# Substitutions in a nanobody against a Neobacillus YpoC family protein

## The starting design

The target was a YpoC family protein from Neobacillus, possibly a single domain of it, and the binder was a 126-residue nanobody.

Target sequence: MNNRGEAVAAILAEWEGIQKQLAPLFRARDSKNTKKWMERGINLYLQFLYLTNHETYPPINRKRYDQFLFKPVNLEERIEFIKSRPEFYPSYRQLTELMNEQEKQFAKSNIKKKSSRQ

Starting nanobody: EVQLVESGGGLVQPGGSLRLSCAASGRTDSINAMAWFRQAPGQEREFVAGISWVSGYTLYADSVRGRFTNSRDNSKNTLYLQMNSLRAEDTAVYYCAALSLLSGLNFRSTEQYAYWGQGTLVTVSS

Predicted structure:
């Protein structure tokens, strides 16, 4: 397993762990702890975005979302929606979609990398 | 604000076993992951094993895979490293380290770790 594949495996495992923490917090309507764990999830998504695009995380200077080649459609609007209401369940669903979509983007980035390495 | 204290180092014969412990105290809710590094004389610190504190995802350096087992007890905020089939090349000072929540999950990068213990010496010698 290459280092990027290892990093993705760690990210996906961590996302599963964050989801397990969030489920009871949403049921309990524990807004404070939900916001805390959603923030961890958002940062994990950003790590995934940067990793997919061969960028160092955490960055010294944040890139604008339009500078990433391998990203979900409407990423900026979707991230801002999540950040505006992190304790709401629709924000969690959106973050879950972003994580799934980023995994597909990572697969795309690896196909092009393998082709260029002949 | 996180303190790490290693223990369990010592002298052991080749083929022997040792268990290292790392007790974390202080603001342990700020820990994202923990790892073991080691440093032999004249060498750079090298990654040995890491574990995510939330998911339990564990990874190992190739040189120790199959011989060392990382584990954690979150109720005691303690990381363990079970070292079996020890070899002379495993002789080193072993350090416990922790990633803060502000870091990425890059387990192998020494510079990502915010907190370090004092080290515990493991000597493998006949």
């Amino acid at each position: 397993m290459n280092n990027r594949g290892e990093a993705v495996a760690a990210i996906l495992a961590e996302w599963e762990g964050i989801q397990k923490q969030l489920a009871p917090l949403f049921r309990a309507r524990d807004s404070k702890n939900t916001k805390k764990w959603m923030e961890r999830g958002i940062n994990l998504y950003l790590q995934f975005l940067y990793l997919t695009n061969h960028e160092t995380y955490p960055p010294i200077n944040r890139k604008r979302y339009d500078q990433f080649l391998f990203k979900p459609v409407n990423l900026e609007e979707r991230i801002e929606f999540i950040k505006s209401r992190p304790e709401f369940y629709p924000s969690y669903r959106q973050l879950t979609e972003l994580m799934n979509e980023q995994e597909k983007q990572f697969a795309k980035s690896n196909i092009k990398k393998k082709s260029s390495r002949q | 604000e996180v303190q790490l204290v290693e223990s369990g180092g010592g002298l052991v014969q080749p083929g022997g076993s040792l268990r290292l412990s790392c007790a974390a105290s202080g603001r342990t809710d700020s820990i994202n992951a923990m790892a073991w590094f080691r440093q032999a004389p004249g060498q750079e610190r090298e990654f040995v094993a890491g574990i995510s504190w939330v998911s339990g995802y564990t990874l190992y350096a190739d040189s120790v895979r199959g011989r060392f087992t990382n584990s954690r007890d979150n109720s005691k905020n303690t990381l363990y490293l079970q070292m079996n089939s020890l070899r002379a090349e495993d002789t080193a000072v072993y350090y416990c380290a922790a990633l803060s929540l502000l870091s990425g999950l890059n387990f192998r990068s020494t510079e990502q770790y915010a907190y370090w213990g004092q080290g515990t010496l493991v000597t493998v010698s006949s």

All structures here were predicted, and changes in binding reflect a model's assessment of each interface rather than any measurement. Numbering is sequential along each chain, with no antibody scheme applied.

CDR2 lay along a helix near the target's N-terminus. Binder S52 and S55 hydrogen-bonded to target E14, while binder V54, Y57 and L59 covered a surface running from target E6 to G17 and W37. From CDR3, L101 rested on target R40, L105 contacted target A10, E14 and Q47, and R108 formed a salt bridge with target E6. Substitutions below always refer to the binder.

## L59→H/S103→N

L59 in CDR2 lay against target E6, and S103 in CDR3 grazed target Q47. The mutant ranked far lower than the starting design. The model could not place it reliably, so neither substitution could be singled out.

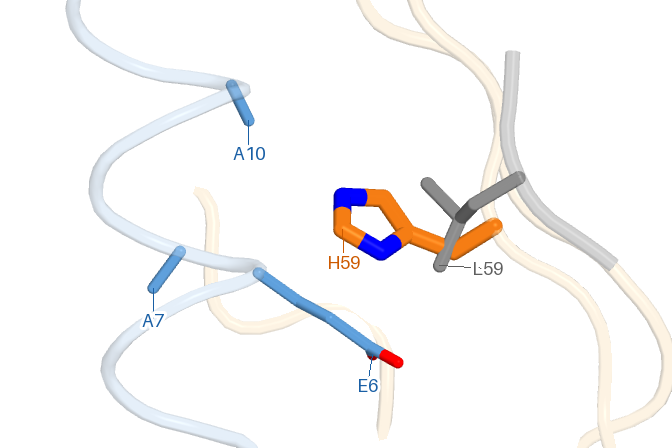
L59→H near target E6, A7 and A10, with the old side chain gray, the new one orange and target residues blue. Throughout, dashed lines are the polar contacts of just the one model drawn; the text goes by what most predictions agree on, which may be fewer bonds.

## L105→H

L105 covered target A10 and E14 and made a backbone hydrogen bond to target Q47. With histidine, predicted affinity was much lower. No dependable pose emerged, perhaps because a polar ring was a poor match for the nonpolar surface around A10.

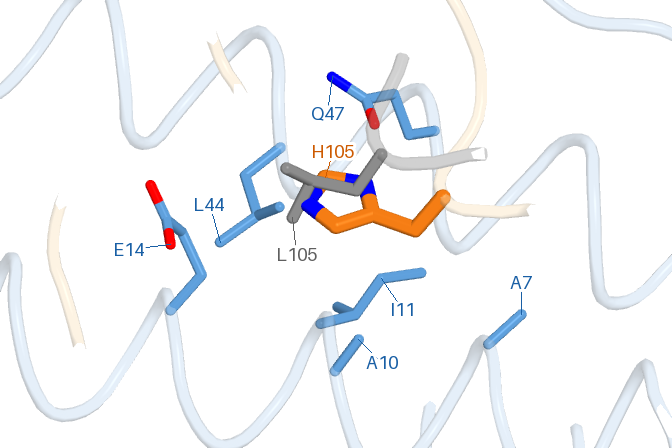
L105→H among target A10, I11, E14 and Q47.

## Y57→M/R108→A

Binder Y57 spread over target A9, A10 and A13, and R108 paired with target E6. The modelled interface deteriorated sharply, leaving the binding mode uncertain. A flat ring and a positive charge had gone together, and either loss could have been responsible.

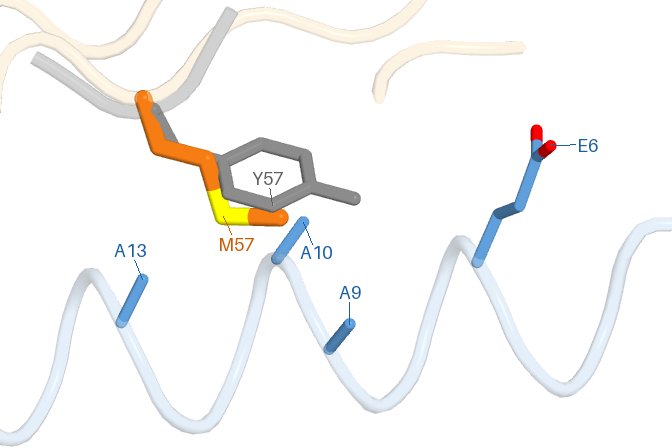
Y57→M beside target E6, A9, A10 and A13.

## L99→I/S103→R

Both sites were in CDR3, where L99 had no consistent target contact and S103 only brushed target Q47. This mutant was predicted to bind better and became the best design so far.

I99 still made no steady contact. R103 hydrogen-bonded to Q47 through its backbone and leaned on target P58, while binder F107 gained contact with target A10. The loop may have settled more closely onto the target, though the effects of the two substitutions could not be separated.

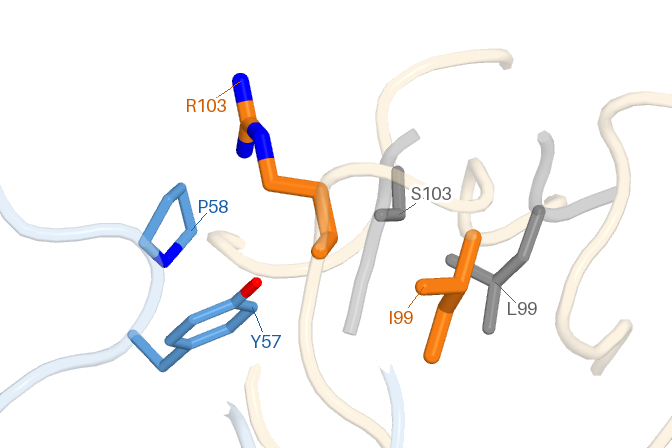
S103→R and L99→I, with target Y57 and P58.

## I31→D/L101→T

I31 in CDR1 made a backbone hydrogen bond to target R40, the residue on which L101 rested. Predicted affinity decreased relative to the best design so far.

D31 formed no lasting contact, despite a charge that could have complemented arginine, and T101 only skimmed target R40 and N43. Shorter or more polar side chains probably covered the arginine's hydrocarbon stem less well.

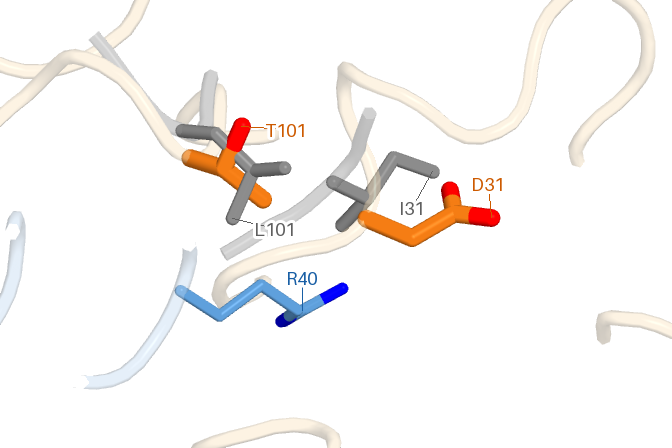
L101→T and I31→D near target R40.

## G104→N

G104 in CDR3 lightly touched target Q47 and Y57. The asparagine mutant ranked much lower. Its contacts with those residues stayed faint, and neighbouring R103 came away from target P58. Asparagine may have displaced the loop, although the contacts explained little of so large a drop.

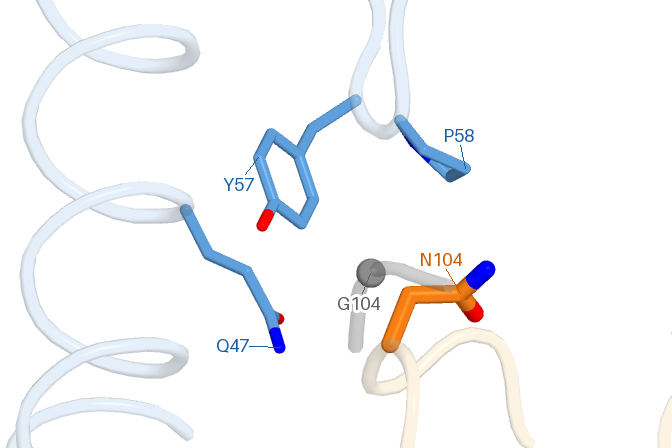
G104→N near target Q47, Y57 and P58.

## Y57→S

This substitution replaced only the binder ring lying across target A9, A10 and A13. The mutant was predicted to bind far worse and had no well-defined placement. Small alanines leave a shallow, nonpolar face on a helix, which serine was probably too short and polar to cover.

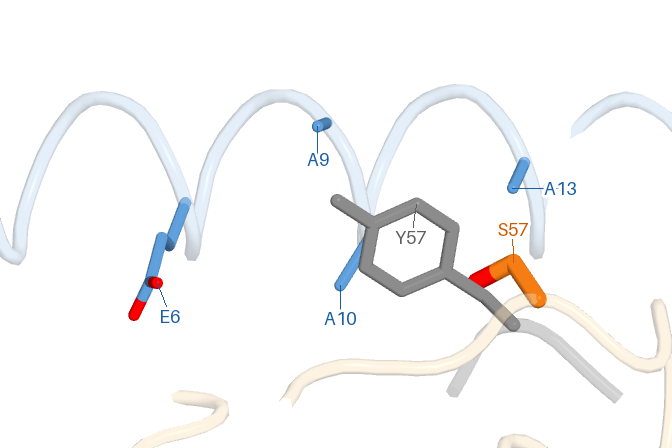
Y57→S beside target A9, A10 and A13.

## N32→S/S55→T

N32 in CDR1 had marginal contact with target E14, R40 and Q47. S55 sat against target A13 and hydrogen-bonded to E14 through both backbone and side chain. Predicted affinity fell steeply. Both changes were chemically modest, and without a trustworthy pose the cause remained open.

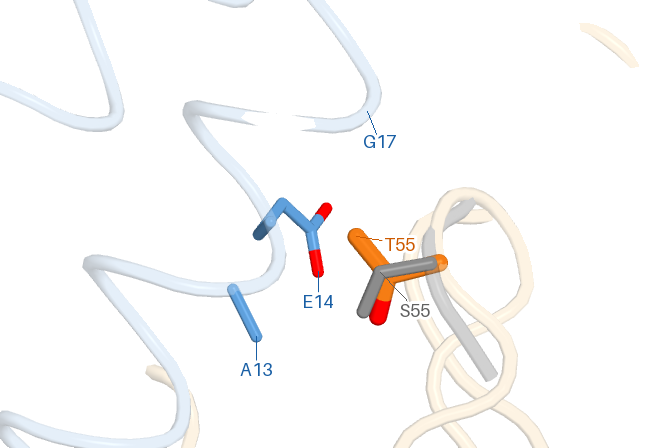
S55→T beside target A13, E14 and G17.

## S52→T

S52 in CDR2 hydrogen-bonded to target E14. With threonine, the modelled interface improved, and this mutant became the best design so far, also carrying L99→I/S103→R.

T52 kept the bond and added contact with target A10. Threonine retains the hydroxyl and adds a methyl group, which plausibly filled spare room against the helix.

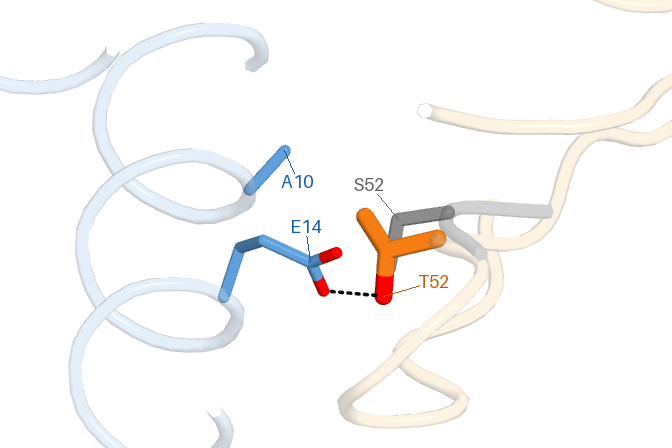
S52→T with target A10 and E14.

## S55→T

The same exchange was made alone at S55, which still touched target A13 and bonded to E14. Predicted affinity was far lower. T55 preserved all of those interactions, so the contacts did not account for the result. A branched side chain may have strained the CDR2 turn, which would also fit the earlier mutant containing T55.

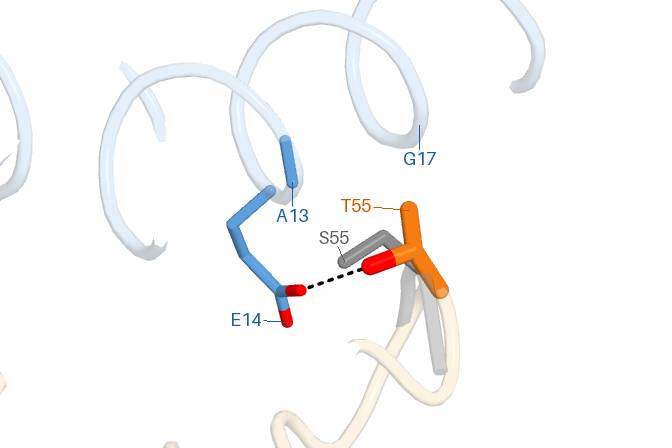
S55→T with target A13, E14 and G17.

## T52→W/L59→R

T52 contacted target A10 and bonded to E14, while L59 lay on target E6. The mutant ranked far below the best design so far and could not be docked with confidence. Tryptophan removed the hydroxyl and likely crowded the helix, though arginine may also have contributed despite its opposite charge to E6.

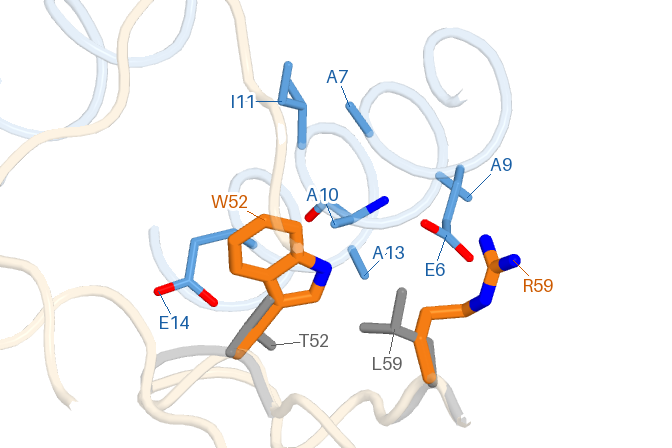
T52→W and L59→R laid onto the earlier design's pose, near target E6, A10 and E14.

## Y57→H/G104→S

Binder Y57 covered target A9, A10 and A13, and G104 sat at the fringe of target Q47 and Y57. Predicted affinity was essentially unchanged, and the mutant was not carried forward.

H57 held A10 and A13 but lost A9, while S104 fitted more closely against target Q47 and Y57. Binder Q112 lost a hydrogen bond to the backbone of target Y57. Histidine may have preserved enough of a flat ring, or gains and losses may have cancelled.

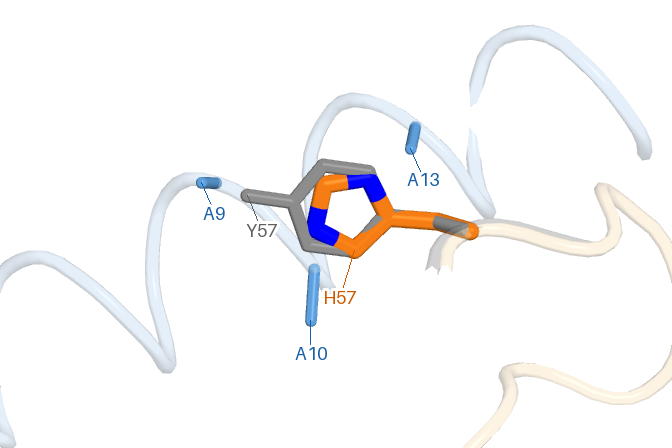
Y57→H over target A9, A10 and A13.

## Y57→N/L101→Y

These substitutions altered the binder residues covering the target's alanine patch and R40, respectively. The modelled interface deteriorated badly, with no credible pose. Losing the ring at position 57 fitted the earlier pattern, but the bulkier Y101 could also have interfered.

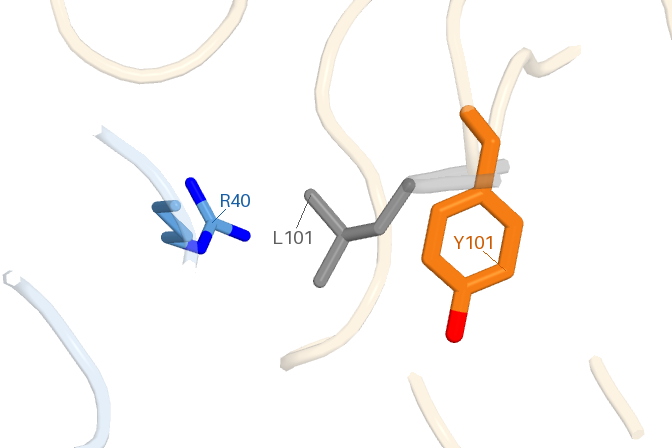
L101→Y laid onto the earlier design's pose, beside target R40.

## S55→G/L105→F

S55 contacted target A13 and E14. L105 now lay on target A10 and I11, still with its backbone bond to Q47. This mutant was predicted to bind much worse.

G55 retained only the backbone bond to E14. F105 spread over target A7, A10, I11, L44 and Q47 but lost the Q47 hydrogen bond, and binder Q112 let go of target Y57. Broader nonpolar contact apparently did not make up for the missing bonds.

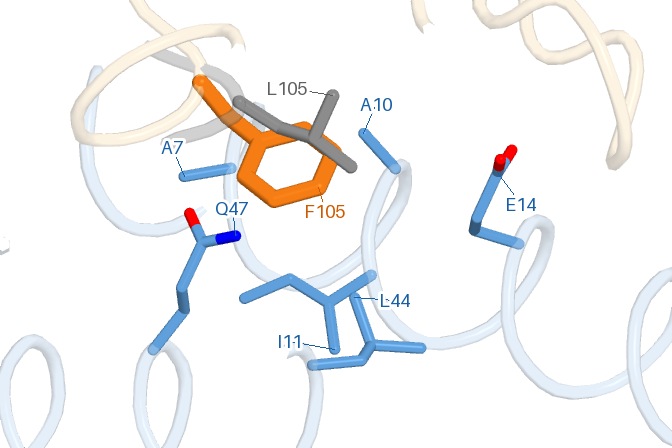
L105→F among target A7, A10, I11, L44 and Q47.

## V54→Y/R108→Y

V54 nestled against target E14, G17 and W37, with a backbone bond to E14, and R108 lay along target E6 in a salt bridge. Predicted affinity decreased greatly.

Y54 kept E14 and W37 and gained a hydrogen bond to target R40, but left G17. Y108 moved from E6 to target N3. The lost charge pair was a plausible cause, as was a poorer fit over the glycine.

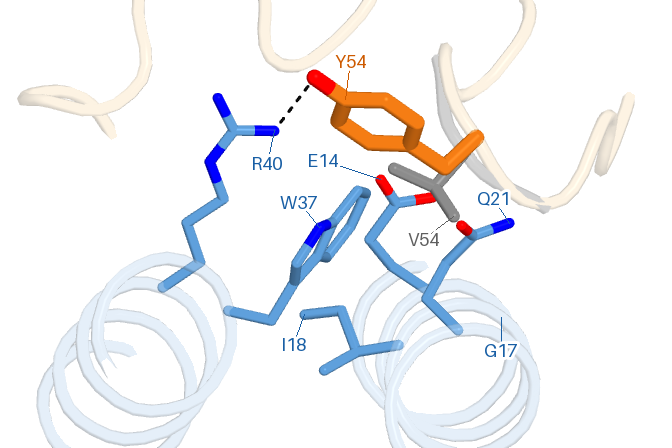
V54→Y near target E14, G17, W37 and R40.

## W53→L/R103→G

W53 in CDR2 scarcely reached target E14. R103 rested on target P58 and bonded to Q47 through its backbone. Predicted affinity increased, and both substitutions were kept.

L53 remained peripheral, and G103 kept the Q47 bond without the P58 contact. Binder T52 shifted its packing from target A10 to E14. The arginine side chain therefore seemed dispensable. Trimming two bulky residues may have eased the fit, but neither was tested alone.

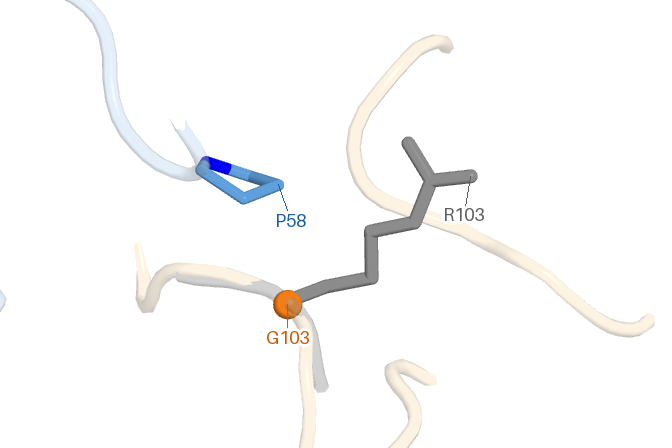
R103→G near target P58.

## The final design

The best design overall differed from the start by S52→T/W53→L/L99→I/S103→G. It ranked far higher than the starting design, with a confidently predicted interface.

Final nanobody: EVQLVESGGGLVQPGGSLRLSCAASGRTDSINAMAWFRQAPGQEREFVAGITLVSGYTLYADSVRGRFTNSRDNSKNTLYLQMNSLRAEDTAVYYCAAISLLGGLNFRSTEQYAYWGQGTLVTVSS

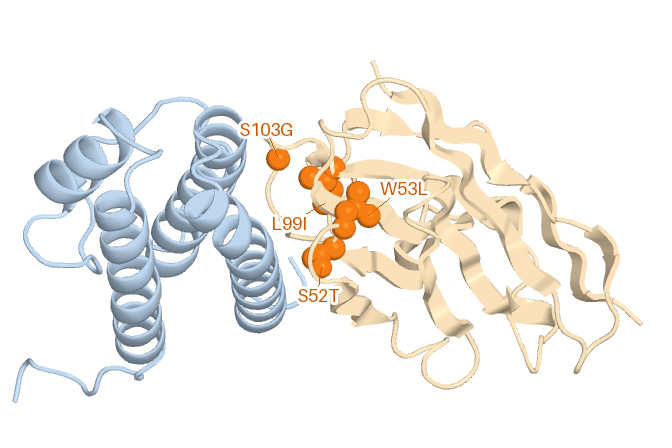
The final complex, with the target pale blue, the binder pale orange and side chains that differ from the start as orange spheres.

## What this target wants from a binder

The predictions favor small hydroxyl side chains around target E14, specifically threonine at binder position 52 and serine at 55. They favor a flat ring at 57 over target A9, A10 and A13, and compact nonpolar residues elsewhere: V54 over target G17 and W37, L101 on target R40, and L105 on target A10 and I11, with F107 also on A10. Binder L59 and the positive R108 attended target E6 in every improved design, although neither was changed alone.

Target Q47 was held by the binder backbone at 103 and 105, and position 103 needed no side chain for this. Binder Q112 added a bond to the target's loop.

The clearest things to avoid, each lowering predicted affinity by itself, are threonine at 55, serine at 57, asparagine at 104 and histidine at 105. Bulky aromatics at 52, 54, 101 and 105, and loss of the charge at 108, also appeared in much lower-ranked mutants, but only alongside other substitutions.